# Reworking a helical minibinder against an Oceanicaulis sensor protein

The starting design was a 64-residue minibinder that laid two helices against its target, a two-component hybrid sensor and regulator from Oceanicaulis (possibly a single domain of it). Every structure and outcome here came from prediction, and none was measured.

Target sequence: MTSLIIEDSLIDASLITSALEARGYGDLKVFERAEDALDYIRSDAAKPDFCLVDSRLPGMSGSDFIKLVKKCGKMDGVPCISLSTSNLKDEIRIALEAGADGYFVKPSDLEEYERVIARIIEAHLSA

Starting design: PSKEELEEGIETLREILAPLFKIYKEIEKEGPSPENERKLGDLLAIMVTLVAMIRALARRKAAQ

Predicted starting complex, target first:
């Protein structure tokens, strides 16, 4: 099982990967830029099973990434979840219209952040 | 060290990490400035180290 994490914040990426590893999801590919994640998807690499993407990234946005991924047959059935600092209605709508399978807001509190990550894992990685 | 001692160490590191993470997120919301970028860089170095220590202790606990 391979998880893609697209996140330009080193501390956020560290917390997300730590939470996944703690739950047995240790095959992780972390990208700071959505363009690099797309290159990985389009390569000979194995199909990922899960994708967690920040909606605010340098260069290509997380929503634009999701829109392109959802047109890619290799990614059919792969959950693509937005994780963002923003709770603005327009940003949530844009992500969901792009095809995001969920949208979650990053809290400032560490315990709450970890609970959000746990909810994402339970909702989209559990069989 | 015992599983209980490893868990105590993990919890202690998390108690140190939590207030730093909150401060980091508050400064991040203020937006870019040379002073804020310096503060974020200093906090990041400490926090990433703490997370790495937590992960190492968690792996040791799991190996028992």
């Amino acid at each position: 099982m391979t998880s893609l994490i697209i996140e330009d914040s080193l501390i956020d990426a560290s917390l997300i990967t730590s939470a996944l590893e703690a739950r047995g999801y240790g095959d992780l590919k972390v990208f700071e830029r959505a363009e690099d994640a797309l290159d990985y998807i389009r390569s000979d690499a194995a199909k990922p099973d899960f994708c967690l993407v920040d909606s605010r990234l340098p260069g290509m946005s997380g929503s634009d990434f999701i829109k392109l991924v959802k047109k890619c047959g290799k990614m059919d059935g792969v959950p693509c979840i937005s994780l963002s600092t923003s709770n603005l209605k327009d940003e949530i709508r844009i992500a969901l219209e792009a095809g995001a399978d969920g949208y979650f807001v990053k809290p400032s509190d560490l315990e709450e952040y970890e609970r959000v990550i746990a909810r994402i894992i339970e909702a989209h990685l559990s069989a | 060290p015992s599983k209980e001692e490893l868990e105590e160490g993990i919890e202690t590191l998390r108690e140190i990490l939590a207030p730093l993470f909150k401060i980091y997120k508050e400064i991040e919301k203020e937006g870019p400035s040379p002073e804020n970028e310096r503060k974020l860089g200093d906090l990041l170095a400490i926090m990433v180290t703490l997370v790495a220590m937590i992960r190492a202790l968690a792996r040791r606990k799991a190996a028992q």

On the binder's first helix, F21 nestled among target I11, L15, S108, D109, L110 and Y113. Binder L17 and A18 covered target L110, and binder Y24 rested on target I11. Salt bridges joined binder R14 to target E114 and binder K25 to target D12.

On the second helix, binder L44, M47, V48 and V51 lined the stretch formed by target L10, I11 and S14. Farther along, binder R55 and R59 both paired with target E21. Each round applied edits to the best binder so far, the incumbent.

## The first helix and its salt bridges

Round 1 combined R14→Y, K25→S and L44→Y, and predicted affinity fell sharply. Binder Y14 only grazed target L110 and E114, while binder S25 kept a contact with target S108 but lost the bridge to D12. Binder Y44 met target L10 and I11, as leucine had. Losing both salt bridges was a plausible cost, though the bulkier residue at position 44 may have contributed.

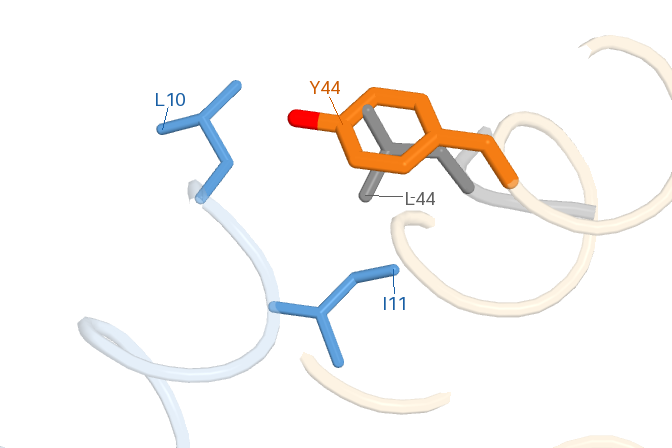
Binder L44→Y beside target L10 and I11, with the old side chain in gray, the new one in orange and target residues in blue. Here and below, any dashes link polar atoms that lie close in one sampled model; only those that persist from model to model count as bonds in the text.

Round 2 tried A18→I, F21→N and V51→S. The predicted effect was strongly negative, and the variant could not be placed reliably on the target. Binder F21 had filled a largely hydrophobic site, with A18 against target L110 and binder V51 against target S14. A small, polar asparagine would probably be a poor substitute for that ring.

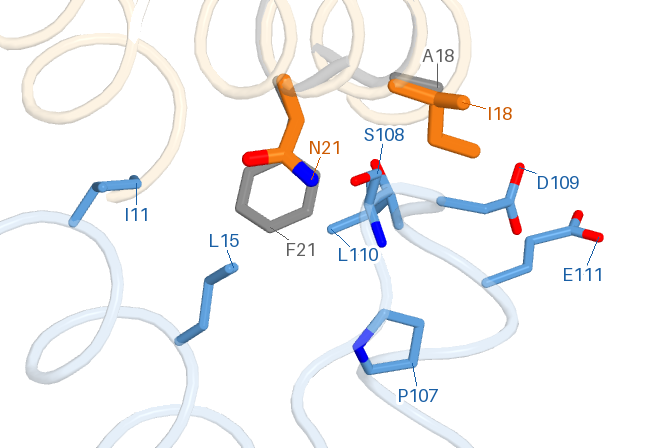
Binder F21→N and A18→I, laid onto the earlier design's pose, near target I11, L15 and L110.

In round 3, R14→V and Y24→W made the modelled interface deteriorate badly. No dependable binding arrangement emerged. Valine could not reproduce the charge pair between binder R14 and target E114, and tryptophan may have been too broad for the space binder Y24 had occupied against target I11.

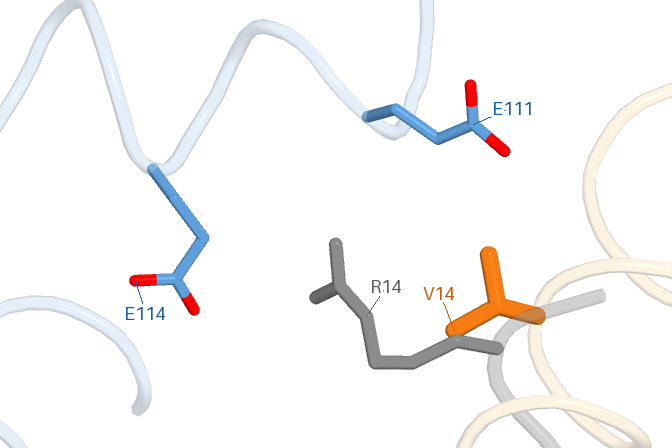
Binder R14→V with target E111 and E114.

Round 4 paired K25→R with M47→I, and predicted affinity decreased. Binder R25 preserved the bridge to target D12 and the contact with S108, and binder I47 still touched target I11. Isoleucine is less flexible than methionine, but the contacts themselves did not explain the decline. The starting design remained the incumbent.

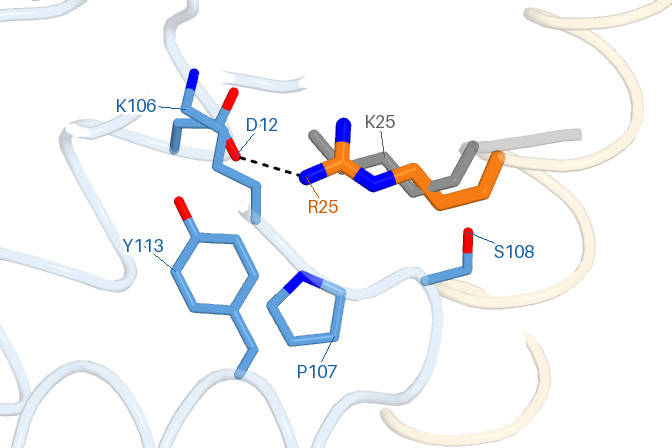
Binder K25→R near target D12, P107 and S108.

## The second helix and the surrounding surface

Round 5 brought L44→T and R55→M, and predicted affinity rose substantially. Binder T44 kept leucine's contact with target L10 but gave up I11. Binder M55 lay against target S18 and E21, replacing arginine's salt bridge with packing.

Binder R59 already offered target E21 a charged partner, so a second arginine may have added little, while a flexible methionine could settle along the surface. The smaller threonine might also have eased the fit. Neither edit was tested alone, and both were carried forward in the new incumbent.

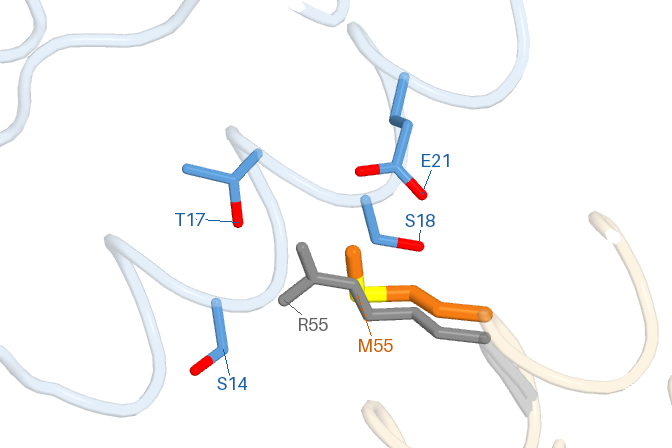
Binder R55→M alongside target S14, T17, S18 and E21.

Round 6 introduced T12→A and D42→I, which left predicted affinity essentially unchanged. Neither binder position had a consistent contact with the target before or after, which probably explained the indifference. The edits were not kept.

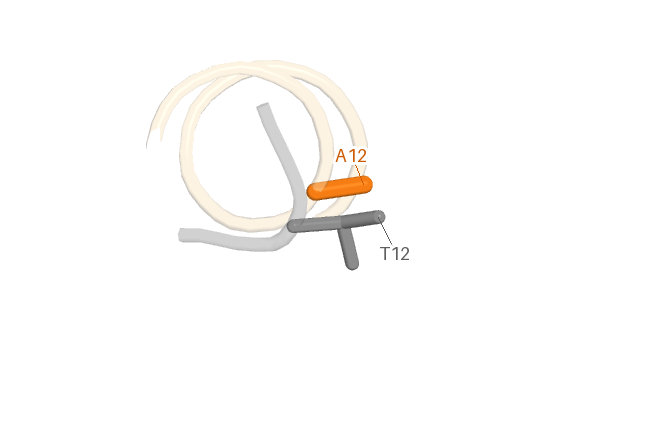
Binder T12→A, with no target residue close enough to be drawn.

## The aromatic pocket and its rim

Round 7 tested F21→A with M55→V, a pair computed to be highly unfavorable. The prediction no longer settled on a trustworthy complex. Alanine would leave most of the pocket between target I11, L15 and L110 empty, and valine would have less reach than methionine toward target S18 and E21.

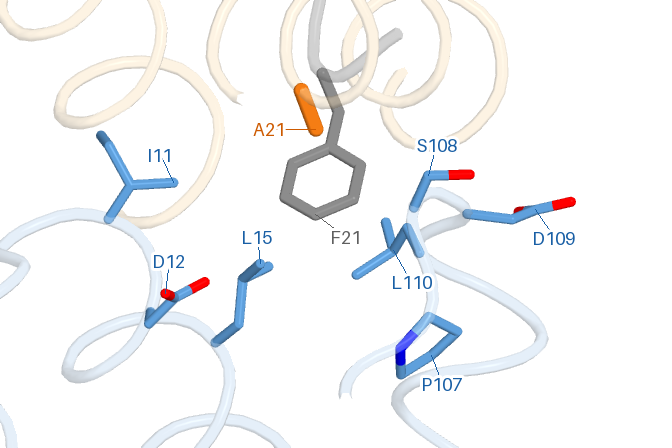
Binder F21→A among target I11, L15, S108 and L110.

With A18→K and M55→K in round 8, the predicted effect was neutral. Binder K18 stayed against target L110 and added a salt bridge to E111. Binder K55 retained target S18 and E21 and gained a hydrogen bond to target T17. Elsewhere, binder V48 picked up target I11, while binder K25 lost its bridge to target D12.

Lysine's long hydrocarbon stem may have packed much as methionine did, and exposed polar contacts often gain little because they compete with water. The incumbent stayed as it was.

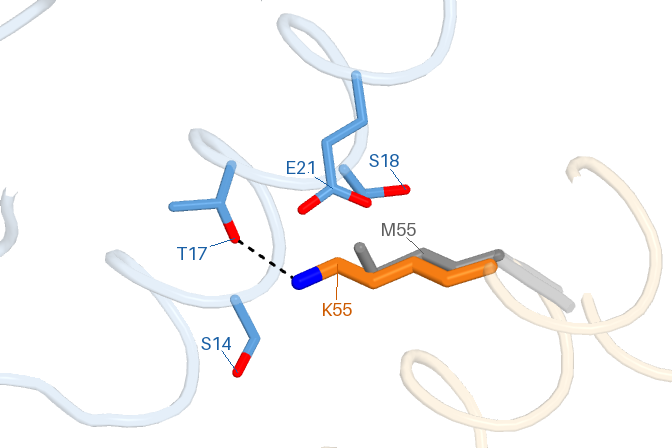
Binder M55→K next to target S14, T17, S18 and E21.

Round 9 made the edits F21→Y, Y24→N and R59→N. Predicted affinity fell steeply, and the binder's placement became uncertain. Tyrosine kept a ring at binder position 21 but added a hydroxyl that might have been hard to bury. The other edits removed a ring from beside target I11 and the remaining salt-bridge partner of target E21, so the blame could not be assigned.

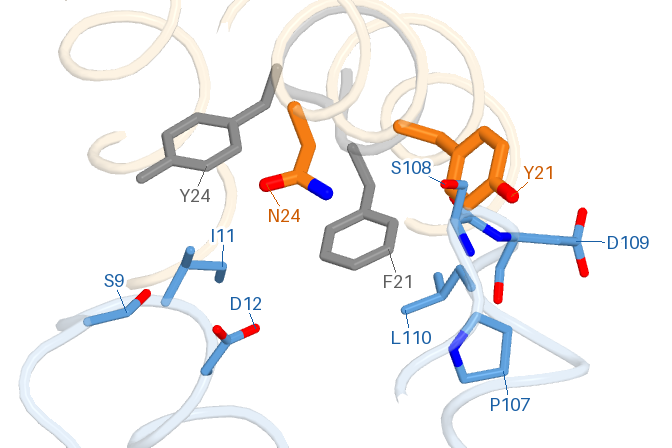
Binder F21→Y and Y24→N, superimposed on the earlier design's pose, near target S9, I11, D12 and L110.

Round 10 combined L17→F, F21→L and V48→M, and the modelled interface deteriorated severely. No credible pose remained from which to read new contacts. The original side chains had met target L110, the pocket beside it and target L10, respectively. All the replacements were hydrophobic too, suggesting that shape mattered as well as greasiness.

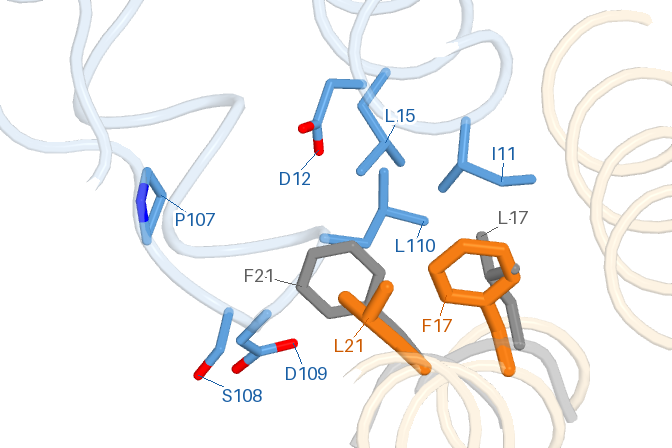
Binder F21→L and L17→F with target I11, L15 and L110.

For round 11 the edits were R14→N, F21→Q and V48→S, and their predicted effect was heavily negative. Where this variant sat was unresolved. Neutral polar groups had replaced the charge facing target E114, the ring in the pocket and the valine on target L10, and each seemed poorly suited to the role it inherited.

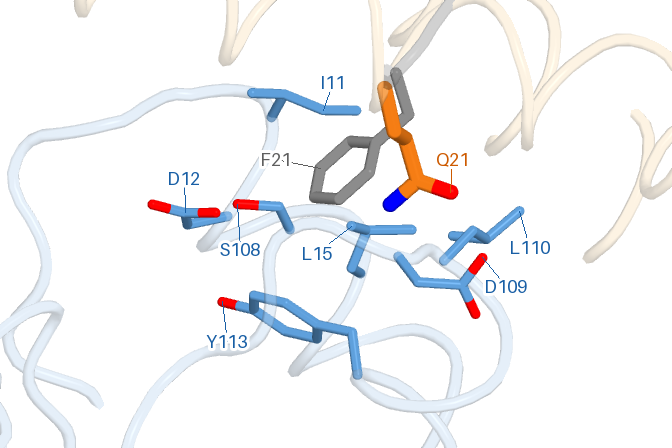
Binder F21→Q, overlaid on the earlier design's pose, among target I11, L15, L110 and Y113.

## Around the target's L10, I11 and L110

Round 12 paired A18→W with M47→V. Predicted affinity decreased greatly, with no reliable docking of the binder. Tryptophan may have crowded target L110 where alanine had fitted, although the lysine of round 8 showed that a longer, flexible chain could be accommodated. Valine may also have fallen short of target I11, which methionine had reached.

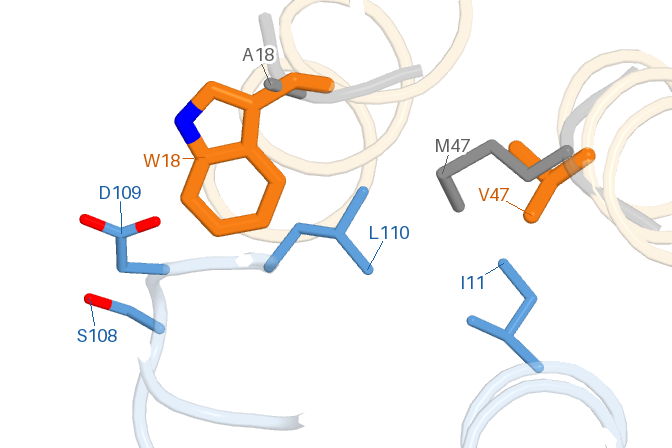
Binder A18→W and M47→V near target I11, S108, D109 and L110.

In round 13, L17→I and V48→A were computed to be very unfavorable. Binder I17 still leaned on target L110, but binder A48 merely brushed target L10 and I11, where valine had sat firmly against L10. The lost hydrophobic packing was the visible candidate for the decline, although the altered branching at position 17 could also have mattered.

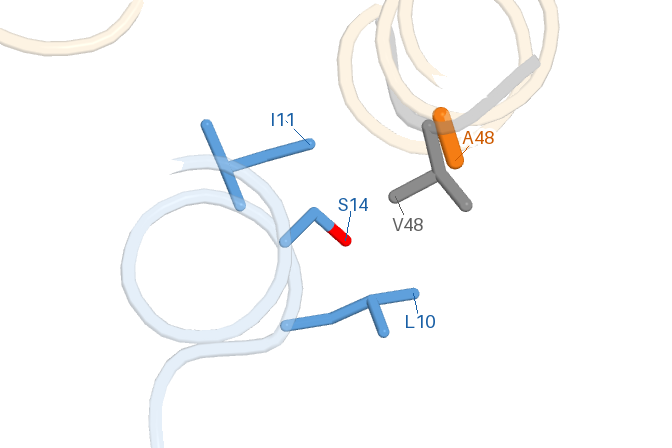
Binder V48→A beside target L10, I11 and S14.

## The flanks and center of the binding face

Round 14 tried E15→D, E28→Q and L40→M, and the modelled interface improved. Binder positions 15 and 40 had no lasting target contact in either form. Binder Q28 came into glancing contact with target T85, and binder K25 lost its bridge to target D12.

These contacts did not account for the gain. One possibility was that removing a negative charge at position 28 suited a target with many acidic residues. All three edits passed into the new incumbent.

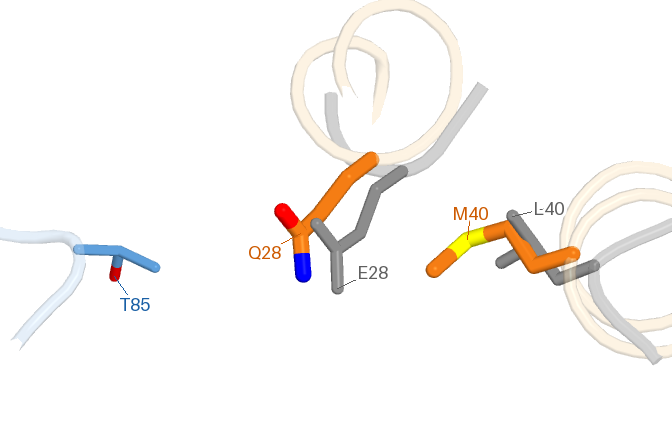
Binder E28→Q and L40→M, shown with target T85.

Round 15 introduced F21→M, K25→E and R59→V. Predicted affinity fell a long way, and the complex had no well-defined arrangement. Methionine lacked the flat ring that had occupied the pocket, and valine could not bridge to target E21. Glutamate, replacing a lysine that had rested on target S108, might also have been repelled by nearby target D12.

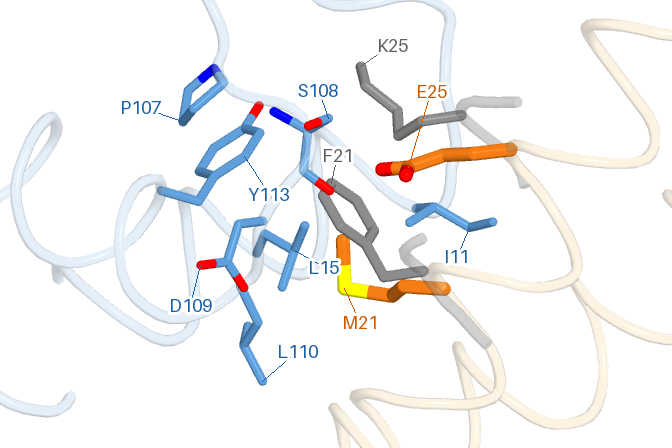
Binder F21→M and K25→E near target I11, L15, S108, L110 and Y113.

Round 16 tested K22→S and M47→Y, and the predicted effect was negative. Binder S22 lost lysine's faint touch on target S108, while binder Y47 remained against target I11. Binder Y24 gained hydrogen bonds to target S9 and D12, along with packing against D12.

However, binder L17 and A18 both came off target L110, and binder V51 left target S14. The larger ring may have shifted the binder, trading packing for polar contacts that did not make up the difference.

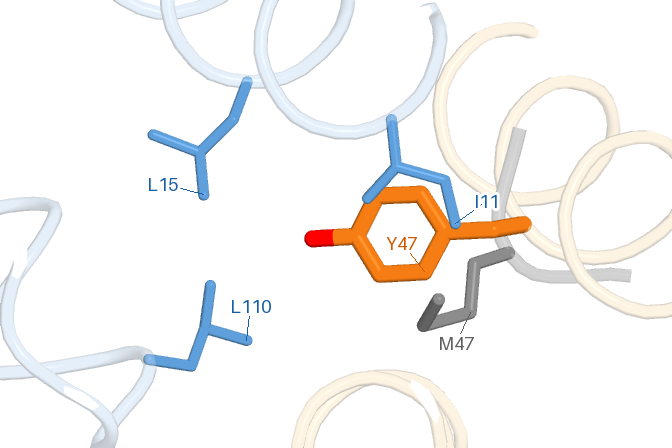
Binder M47→Y with target I11, L15 and L110.

Round 17 combined R14→H, L17→W and V48→M, and predicted affinity decreased sharply. The binding mode was too uncertain to interpret. Histidine, shorter than arginine and mostly uncharged, was unlikely to maintain the bridge to target E114, and the larger residues may have fitted poorly against target L110 and L10.

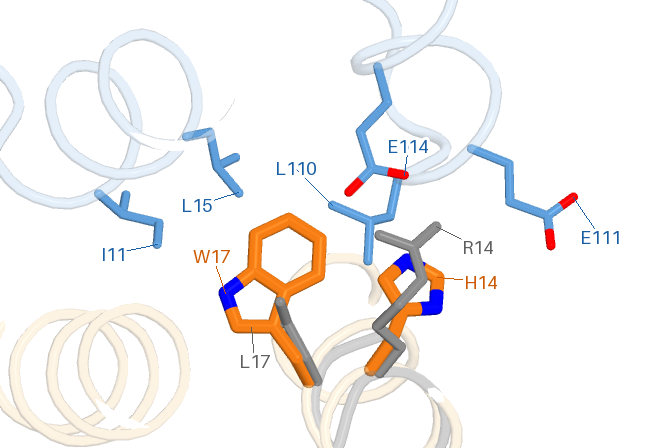
Binder R14→H and L17→W, placed on the earlier design's pose, near target L15, L110 and E114.

## What this target wants from a binder

The best design was the incumbent from round 14, carrying E15→D, E28→Q, L40→M, L44→T and R55→M. Its predicted affinity was far above that of the start, and its interface was modelled with confidence.

Final design: PSKEELEEGIETLRDILAPLFKIYKEIQKEGPSPENERKMGDLTAIMVTLVAMIMALARRKAAQ

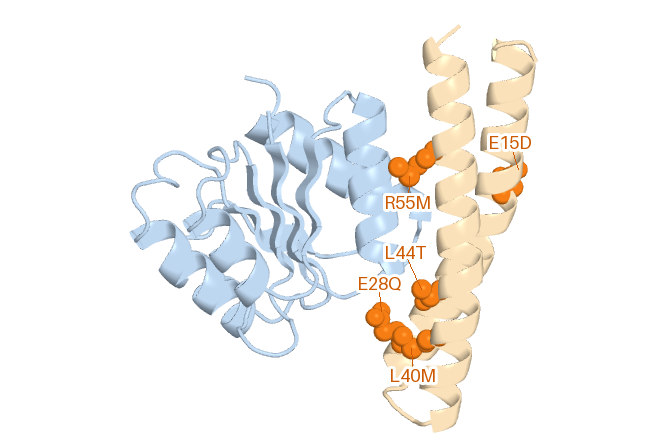
The whole final complex, with the target in pale blue, the binder in pale orange and side chains that differ from the start as orange spheres.

The predictions favored a closely fitted hydrophobic center, with binder F21 in the pocket lined by target I11, L15, L110 and Y113. Every variant that replaced it fared far worse, though each also carried other edits. Around it, they favored binder L17 and A18 on target L110, binder Y24 and a flexible M47 on target I11, and compact valines at binder positions 48 and 51 on target L10 and S14.

Toward the edges, the preferred design kept binder R14 and R59 opposite target E114 and E21. It also combined a small threonine at binder position 44, against target L10, with a long, flexible methionine at 55, along target S18 and E21. Some charge pairs appeared dispensable, since the best design had lost those made by binder positions 25 and 55.

The changes to avoid, by these predictions, were swapping the central phenylalanine, giving up binder R14, resizing binder V48, adding large rings at binder positions 17, 18 or 47, and placing a β-branched residue at 47. Each warning rested on edits made in combination, but together they favored preserving the fit over target L10, I11 and L110 ahead of collecting extra polar contacts.